Designing a nanobody against Ornithodoros NATD1

The site on protein NATD1 from Ornithodoros posed a problem common to polar surfaces. Its short helices and loops carried arginine, glutamate and lysine side chains, with only modest nonpolar patches between them. Such a surface is well solvated, so a binder has to compensate for the water it displaces. The binder here was a nanobody (VHH) of 119 residues.

Target sequence: MSAASRYSSQPFHVEHDEKNKEFFIRLGKDKAVLQYEVVNATTLDLVHTEVPESMRGQGIAKHLAKAAFDHLVERHLKGKLTCTYLAKYARESTNPEYAKHTFL

Starting nanobody sequence: EVQLVESGGGVVQPGGSLRLSCAASGSTIRDAILAWYRQAPGKQRELVALISSGGNIDSADSVKGRFTISRVNAKDTVYLQMNSLRPEDTALYYCYMIVLRGGDYTEYWGQGTLVTVSS

Backbone model:
């Protein structure tokens, strides 16, 4: 049974806080984050992904990864994958644009 | 120098099968992303199937259930098994590879192998 097509709103809204250099999803009091550093004008270092235990098992880290990688592609940036979860995500991804915009 | 050489194309009747091969030289495919694209006369090149470096597969809806991409890293070779071929599968089939090097990437294309599905 597909859960996504039966709801009037998306369960996971990824926001990008450029000032604090993070992508995040907030569900009530809980917050899952993907944090990065700016290496230079064309390169980010994707450093850390953290999903609180209360939010685990719902694919939240994948949504954060997708948002960050889409941002790299859309803005013509490169992303160093210091975060090991994101390195795994990139290796498993079937989106060839992600490979072009990321590196270890 | 990295080269991709396709083989296995030919003329086949509808409902038939073909197996395309793409041999890479000058680079290992172990950490590469590999795909097959096709281009029919008068049409734009389109993705047929892709296999990630981690082994995950994505295929165009038009070929799902009929075509299977696979890779054998020890042979530096990627394959496309094509079953239940239809006339609309007639196209020049291209091998495609992305190799990651030192924070950058290089794309490689083969010359193509022709598949004709005709009664």
């Amino acid at each position: 049974m597909s859960a996504a097509s039966r709801y009037s709103s998306q369960p996971f809204h990824v926001e990008h806080d450029e000032k604090n250099k993070e992508f995040f999803i907030r569900l009530g009091k809980d917050k899952a984050v993907l944090q990065y550093e700016v290496v230079n004008a064309t390169t980010l270092d994707l450093v850390h992904t953290e999903v609180p235990e209360s939010m685990r098992g719902q694919g939240i880290a994948k949504h954060l990864a997708k948002a960050a990688f889409d941002h790299l592609v859309e803005r013509h940036l490169k992303g160093k994958l210091t975060c090991t979860y994101l390195a795994k995500y990139a290796r498993e991804s079937t989106n060839p644009e992600y490979a072009k915009h990321t590196f270890l | 120098e990295v080269q991709l050489v396709e083989s296995g194309g030919g003329v086949v009747q509808p409902g038939g099968s073909l197996r395309l091969s793409c041999a890479a030289s000058g680079s290992t495919i172990r950490d590469a992303i590999l795909a097959w694209y096709r281009q029919a006369p008068g049409k734009q090149r389109e993705l047929v199937a892709l296999i990630s470096s981690g082994g995950n597969i994505d295929s165009a809806d038009s070929v799902k259930g009929r075509f299977t991409i696979s890779r054998v890293n020890a042979k530096d070779t990627v394959y496309l098994q094509m079953n239940s071929l239809r006339p609309e599968d007639t196209a020049l089939y291209y091998c495609y590879m992305i190799v990651l090097r030192g924070g950058d990437y290089t794309e490689y294309w083969g010359q193509g192998t022709l598949v004709t599905v005709s009664s």

All structures and changes in binding came from a computational model's assessment of predicted interfaces, and none was measured. Residues are numbered sequentially along each chain, without an antibody numbering scheme.

In the starting model, the binder's CDR2 loop lay along target residues Arg91 to Pro96, CDR1 touched target Ala99, and CDR3 met target Pro96, Ala99, Lys100 and Lys78. In each round, a script made substitutions in the best design so far, and the variant was compared with that design.

Round 1. Together, p.Asn56Ser and p.Ile98Tyr probably left the binder holding the target far less tightly, according to the model. Asn56 in CDR2 had packed against target Glu92 and hydrogen-bonded to its backbone, while Ile98 in CDR3 had rested on target Pro96 and Lys100. The variant could not be placed reliably. Serine may have been too short or tyrosine too bulky, but the effects could not be separated.

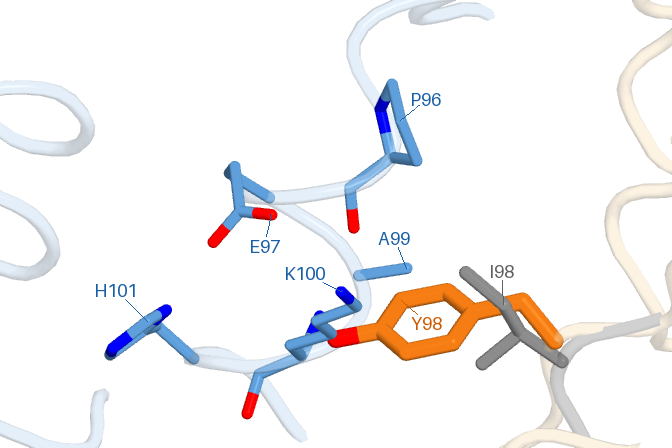
Substitution p.Ile98Tyr overlaid on the earlier pose, with the old side chain gray, the new one orange, and target residues including Pro96 and Lys100 blue. Throughout, dashed lines are the polar contacts of just the one model drawn; some don't hold up in repeat predictions, and the text doesn't count them.

Round 2. The substitution p.Val99Thr pushed predicted binding sharply downward. Val99 in CDR3 had made no consistent contact with the target, and the threonine variant had no dependable pose. The contacts did not explain this, although a hydroxyl in place of a methyl group might have unsettled the loop's own packing.

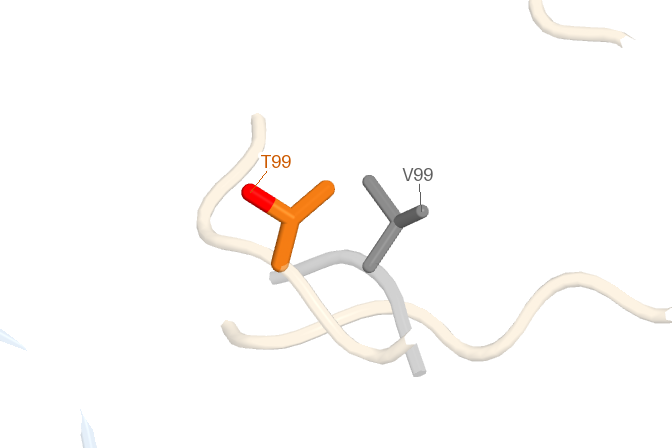
Substitution p.Val99Thr, with no target residue near enough to draw.

Round 3. With p.Ser52His, predicted binding came out far weaker than for the best design so far. Ser52 in CDR2 had hydrogen-bonded to the backbone of target Arg91 and nestled against Glu92. The histidine variant found no convincing position, plausibly because a ring could not fit where a small hydroxyl had approached the main chain.

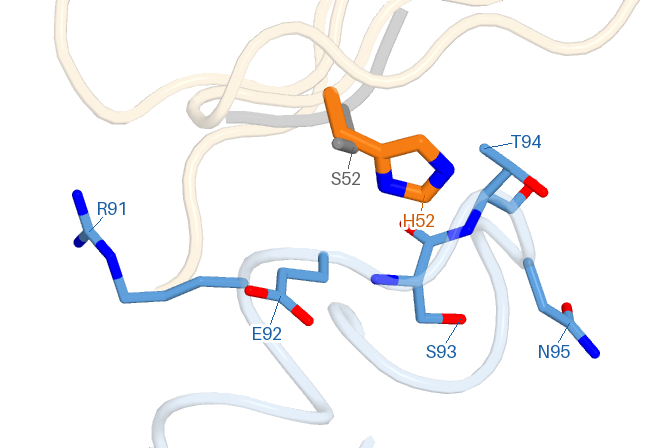
Substitution p.Ser52His overlaid on the earlier pose, beside target Arg91 to Asn95.

Round 4. The pair p.Asp31Ile and p.Leu50Arg probably left the binder attached less tightly, as modelled. Asp31 in CDR1 had lacked a regular partner on the target, whereas Leu50 in CDR2 had covered target Thr94 and Pro96. The variant's pose was uncertain. Arginine would put a charge against a largely nonpolar patch, but either substitution could have caused the loss.

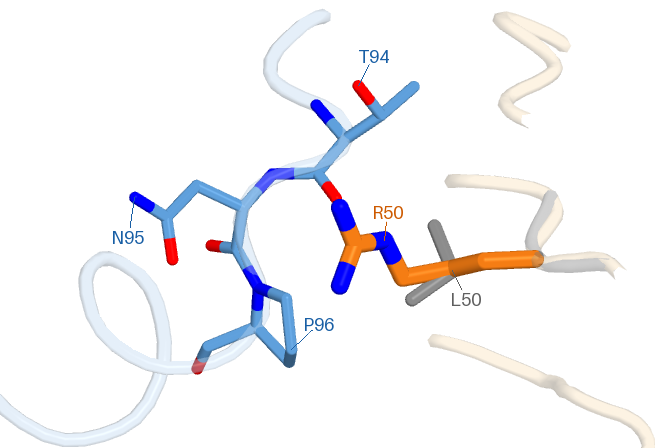
Substitution p.Leu50Arg overlaid on the earlier pose, near target Thr94, Asn95 and Pro96.

Round 5. Basically, p.Ser53Lys moved predicted binding neither up nor down. Ser53 in CDR2 had hydrogen-bonded to the backbone of target Arg91. Lys53 bonded to it main chain to main chain and packed against the arginine too. The added packing may have been offset by bringing positive charges together. The starting design was kept.

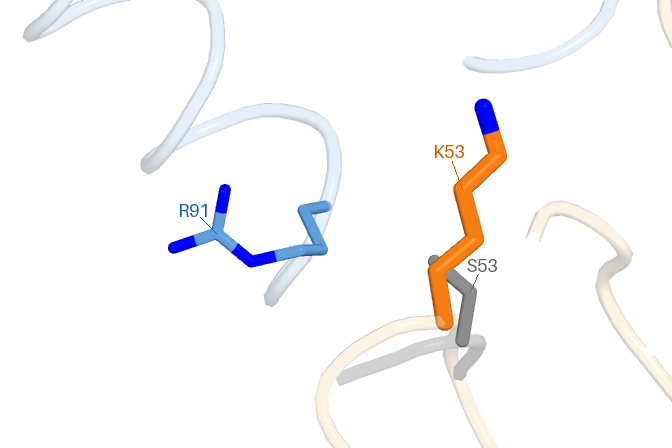
Substitution p.Ser53Lys beside target Arg91.

Round 6. With p.Ser52Leu and p.Glu107Gln, computed binding came out much weaker than for the best design so far. Leucine lacked the hydroxyl with which Ser52 had bonded to the backbone of target Arg91. Glutamine lacked the charge behind the salt bridge from Glu107, in CDR3, to target Lys100. No trustworthy pose emerged, and either loss might have sufficed.

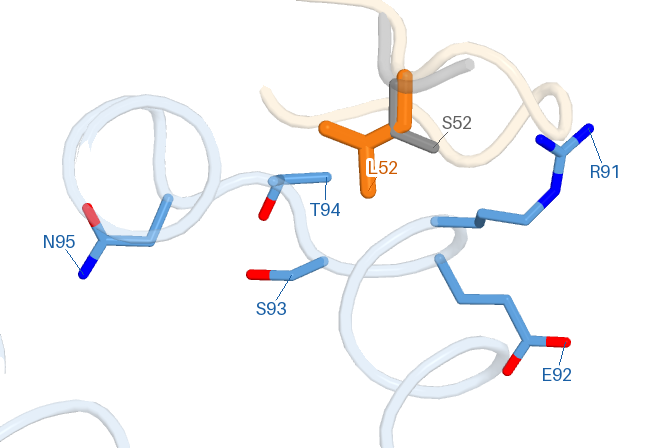
Substitution p.Ser52Leu overlaid on the earlier pose, beside target Arg91 to Asn95.

Round 7. In the prediction, p.Tyr96Gly probably left the binder gripping the target far less tightly. Tyr96, at the base of CDR3, had only grazed target Lys100, yet the glycine variant could not be positioned with confidence. So faint a contact hardly explained the drop. Removing the ring and freeing the backbone may have deprived the loop of support.

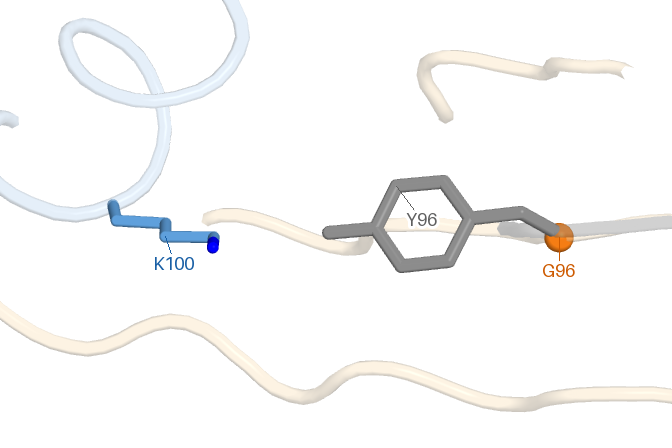
Substitution p.Tyr96Gly overlaid on the earlier pose, near target Lys100.

Round 8. On its own, p.Asp31Leu pushed predicted binding downward. Asp31 had held no lasting contact, and the leucine variant gave no reliable pose, so the contacts offered no direct explanation. Both variants with a hydrophobic residue here had now lost ground, which suggested that an acid better suited the neighbourhood of target Arg91.

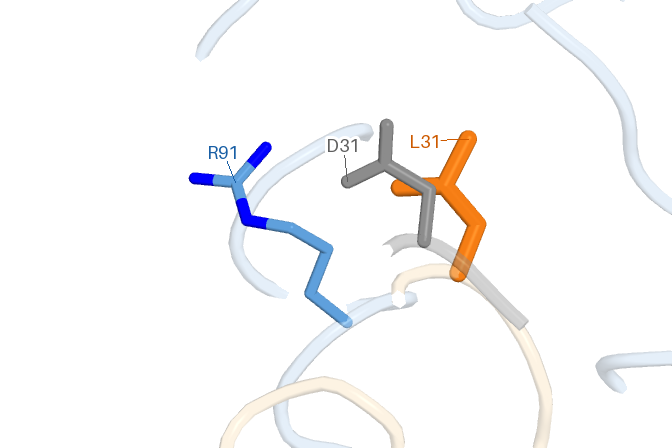
Substitution p.Asp31Leu near target Arg91.

Round 9. With p.Glu107Asp, modelled binding came out far weaker than for the best design so far. Aspartate kept the charge with which Glu107 had paired with target Lys100, but was shorter by a methylene group. The variant had no well-defined pose. The salt bridge appeared to require reach as well as charge.

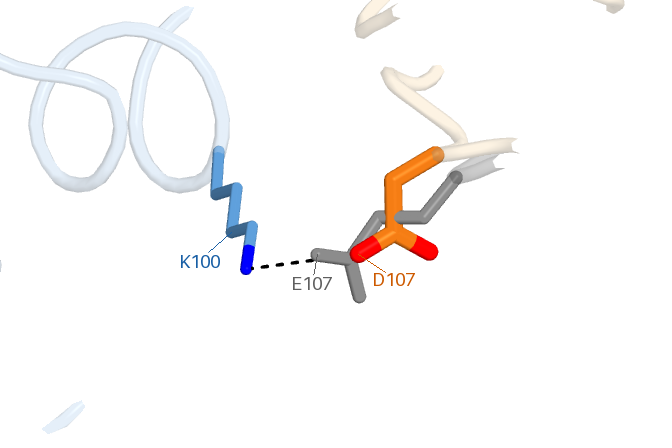
Substitution p.Glu107Asp near target Lys100.

Round 10. Probably, p.Ile33Pro left the binder holding the target more tightly, by the model's estimate. Ile33 in CDR1 had packed against target Ala99, which Pro33 only brushed, and binder Leu100 lost its own packing on that alanine. The thinner contacts did not account for the gain. Proline restricts the backbone and may have held CDR1 in a suitable shape. This variant became the best design so far.

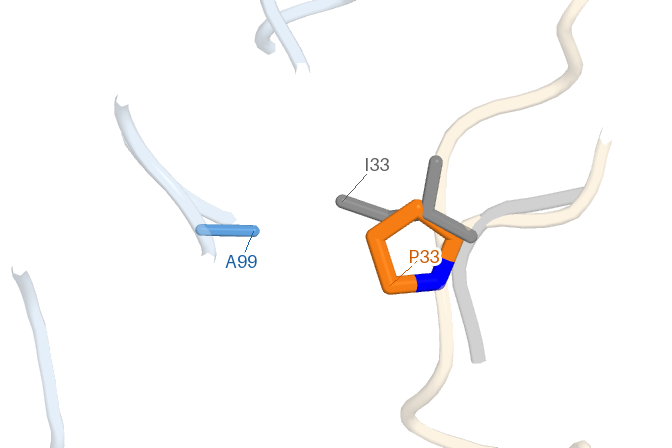
Substitution p.Ile33Pro beside target Ala99.

Round 11. The substitution p.Leu100Gln pushed predicted binding strongly upward. Leu100 in CDR3 had by then been scarcely touching target Ala99. Gln100 instead hydrogen-bonded to the backbone of target Ala99, Lys100 and Thr102, where a helix gave way to a loop. The end of a helix leaves carbonyl groups without their usual partners, and a flexible amide was probably well suited to satisfying them, as leucine could not. Gln100 was carried forward with Pro33.

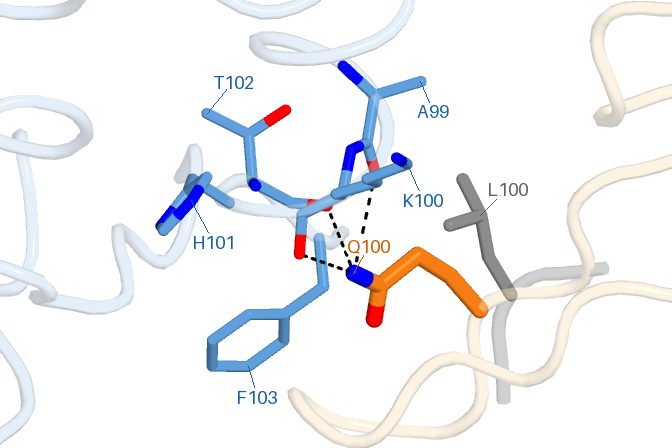
Substitution p.Leu100Gln beside target Ala99 to Phe103.

Round 12. With p.Ile98Thr and p.Tyr105Phe, predicted binding came out much weaker than for the best design so far. In CDR3, Ile98 had lain against target Pro96 and Lys100, and Tyr105 against that same lysine. The variant's placement was unreliable. Threonine offered less nonpolar surface and phenylalanine lacked the hydroxyl, but which mattered remained unresolved.

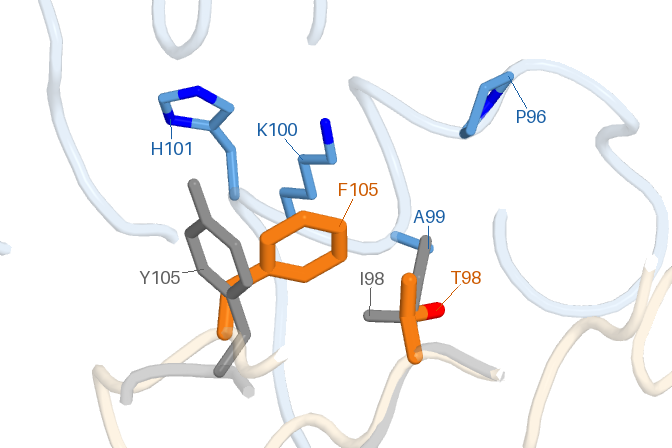
Substitutions p.Ile98Thr and p.Tyr105Phe overlaid on the earlier pose, near target Pro96, Ala99, Lys100 and His101.

Round 13. Together, p.Ser53Ala and p.Asp58Lys probably left the binder more tightly bound in the model. Ser53 had by then been making only glancing contact with target Arg91, whereas Ala53 packed against it and formed a hydrogen bond between the main chains. Also in CDR2, Lys58 kept the packing that Asp58 had made on target Thr94 and added a hydrogen bond to its backbone. Binder Ser52 gained a bond to the backbone of target Glu92, and binder Arg30 gained a backbone hydrogen bond with target Arg91, despite the closeness of their like charges. CDR2 seemed better seated, though this round could not apportion the credit. Both substitutions were kept.

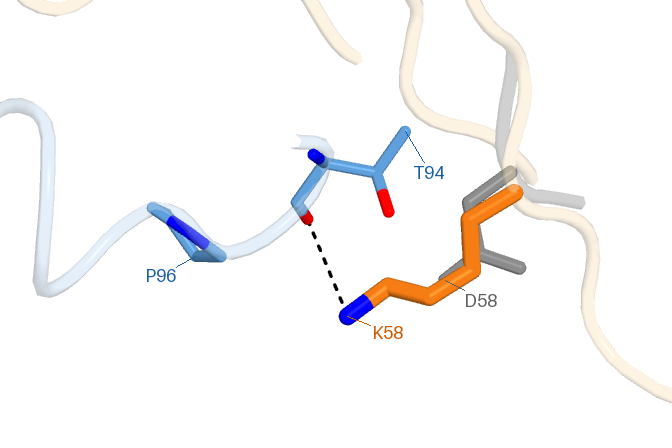
Substitution p.Asp58Lys beside target Thr94 and Pro96.

Round 14. Basically, p.Gly54Ser left predicted binding where it was. Ser54 in CDR2 preserved glycine's main-chain hydrogen bond with target Arg91, added another bond to that residue's backbone, and packed against Arg91 and Glu92. The new contacts may only have repaid the cost of dehydrating a hydroxyl or constraining the turn. Gly54 stayed.

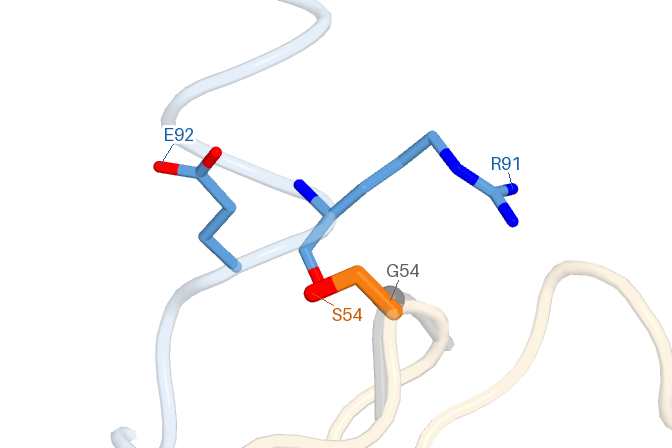
Substitution p.Gly54Ser beside target Arg91 and Glu92.

Round 15. With p.Leu50Gln, computed binding came out far weaker than for the best design so far. Leu50 had packed on target Thr94 and Pro96, and the glutamine variant yielded no credible pose. The exchange that had helped at binder position 100 probably failed here because a proline ring and a threonine methyl group favor a hydrocarbon partner.

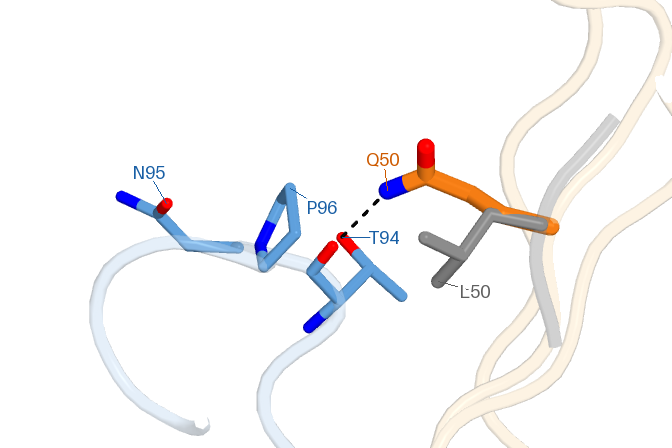
Substitution p.Leu50Gln near target Thr94, Asn95 and Pro96.

Round 16. The reversion p.Ala53Ser probably left the binder holding on far less tightly, as predicted by the model. Ala53 had packed on target Arg91 and bonded to its backbone, but Ser53 kept no stable contact and the pose shifted. Binder Arg30 lost its contacts with Arg91, and binder Asp31 lost a salt bridge that it had by then formed with the same residue. Because Lys58 remained, this isolated Ala53 as important in this design. Serine had bonded to Arg91 at the start, so its drawback seemed to depend on its surroundings.

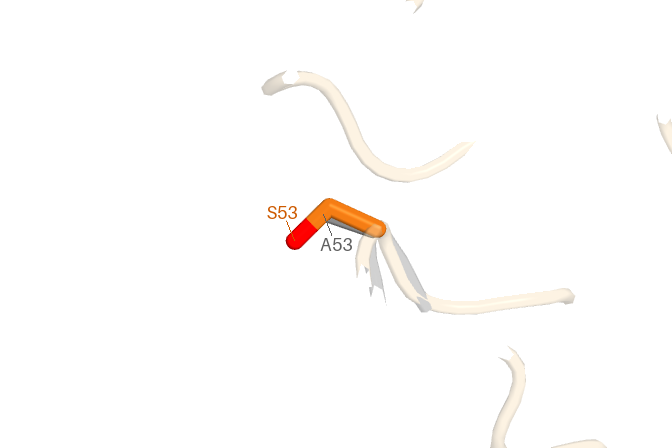
Substitution p.Ala53Ser, with the earlier binder overlaid on the new pose and no target residue near enough to draw.

Round 17. The combination of p.Leu50Lys and p.Tyr105Leu pushed predicted binding steeply downward. Lysine brought a charge to the spot where Leu50 had covered target Thr94 and Pro96, and leucine removed the ring that Tyr105 had laid against target Lys100. The pose was left undetermined. The result fitted a preference for nonpolar contact at position 50, without isolating either substitution.

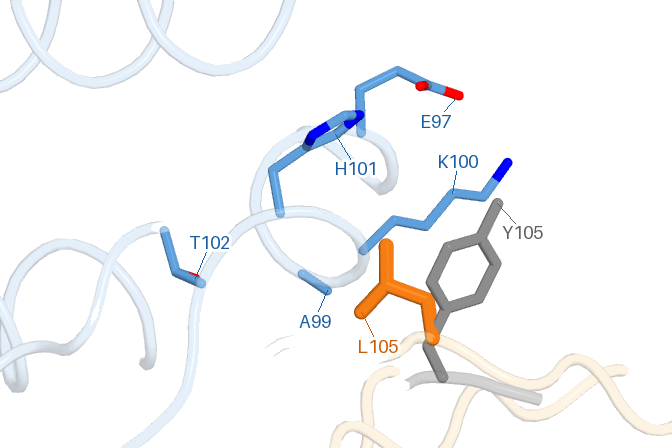
Substitution p.Tyr105Leu overlaid on the earlier pose, near target Glu97 and Ala99 to Thr102.

Round 18. With p.Ser52His, predicted binding came out far weaker than for the best design so far, as it had in round 3. Ser52 had now been bonding to the backbones of both target Arg91 and Glu92, while packing on the latter. Histidine again gave no dependable pose, suggesting that the intervening changes had opened no room for it.

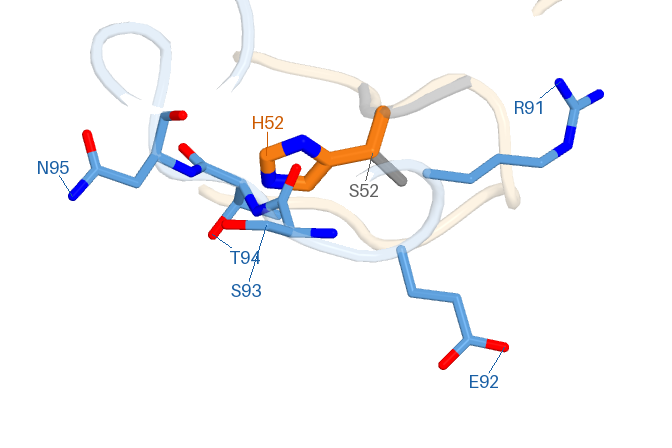
Substitution p.Ser52His overlaid on the earlier pose, beside target Arg91 to Asn95.

The best design overall came from round 13 and carried p.Ile33Pro, p.Ser53Ala, p.Asp58Lys and p.Leu100Gln. It was predicted to bind far better than the starting nanobody, and its interface was modelled with confidence.

Final nanobody sequence: EVQLVESGGGVVQPGGSLRLSCAASGSTIRDAPLAWYRQAPGKQRELVALISAGGNIKSADSVKGRFTISRVNAKDTVYLQMNSLRPEDTALYYCYMIVQRGGDYTEYWGQGTLVTVSS

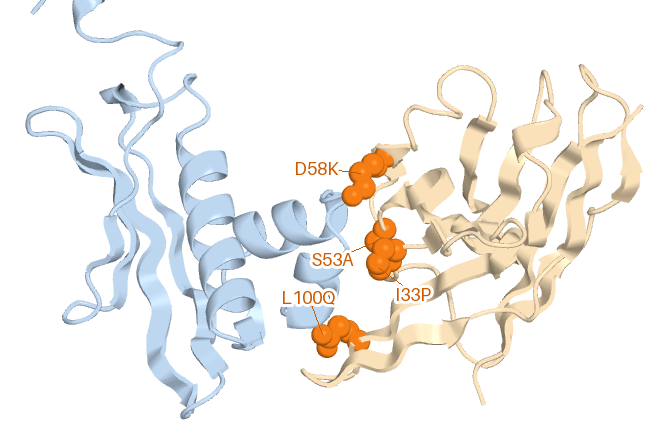
The whole final complex, with the target pale blue, the binder pale orange, and side chains that differ from the start shown as orange spheres.

The predictions favored a binder that hydrogen-bonded to the target's exposed backbone in two regions. At target Arg91 and Glu92, that meant compact CDR2 residues: Ser52, Ala53, Gly54 or serine in its place, and Asn56. Lys58 extended the bonding to target Thr94, although its separate benefit was untested. At target Ala99, Lys100 and Thr102, the predictions strongly favored the amide of binder Gln100.

Between these regions, the models favored nonpolar cover, with binder Leu50 on target Thr94 and Pro96, Ile98 on Pro96 and Lys100, and Pro33 on Ala99, which it packed against in the final model. Tyr105 also lay on target Lys100, though neither it nor Ile98 was changed alone. Acids met the target's basic residues: binder Asp31 paired with Arg91, the longer Glu107 with Lys100, and Asp104, never varied, with Lys78.

The predictions argued against bulk at binder position 52, polar or charged residues at 50, hydrophobic residues at 31, a shorter acid at 107, and a return to serine at 53. They also favored retaining Tyr96 and Val99, which hardly met the target but may have supported CDR3.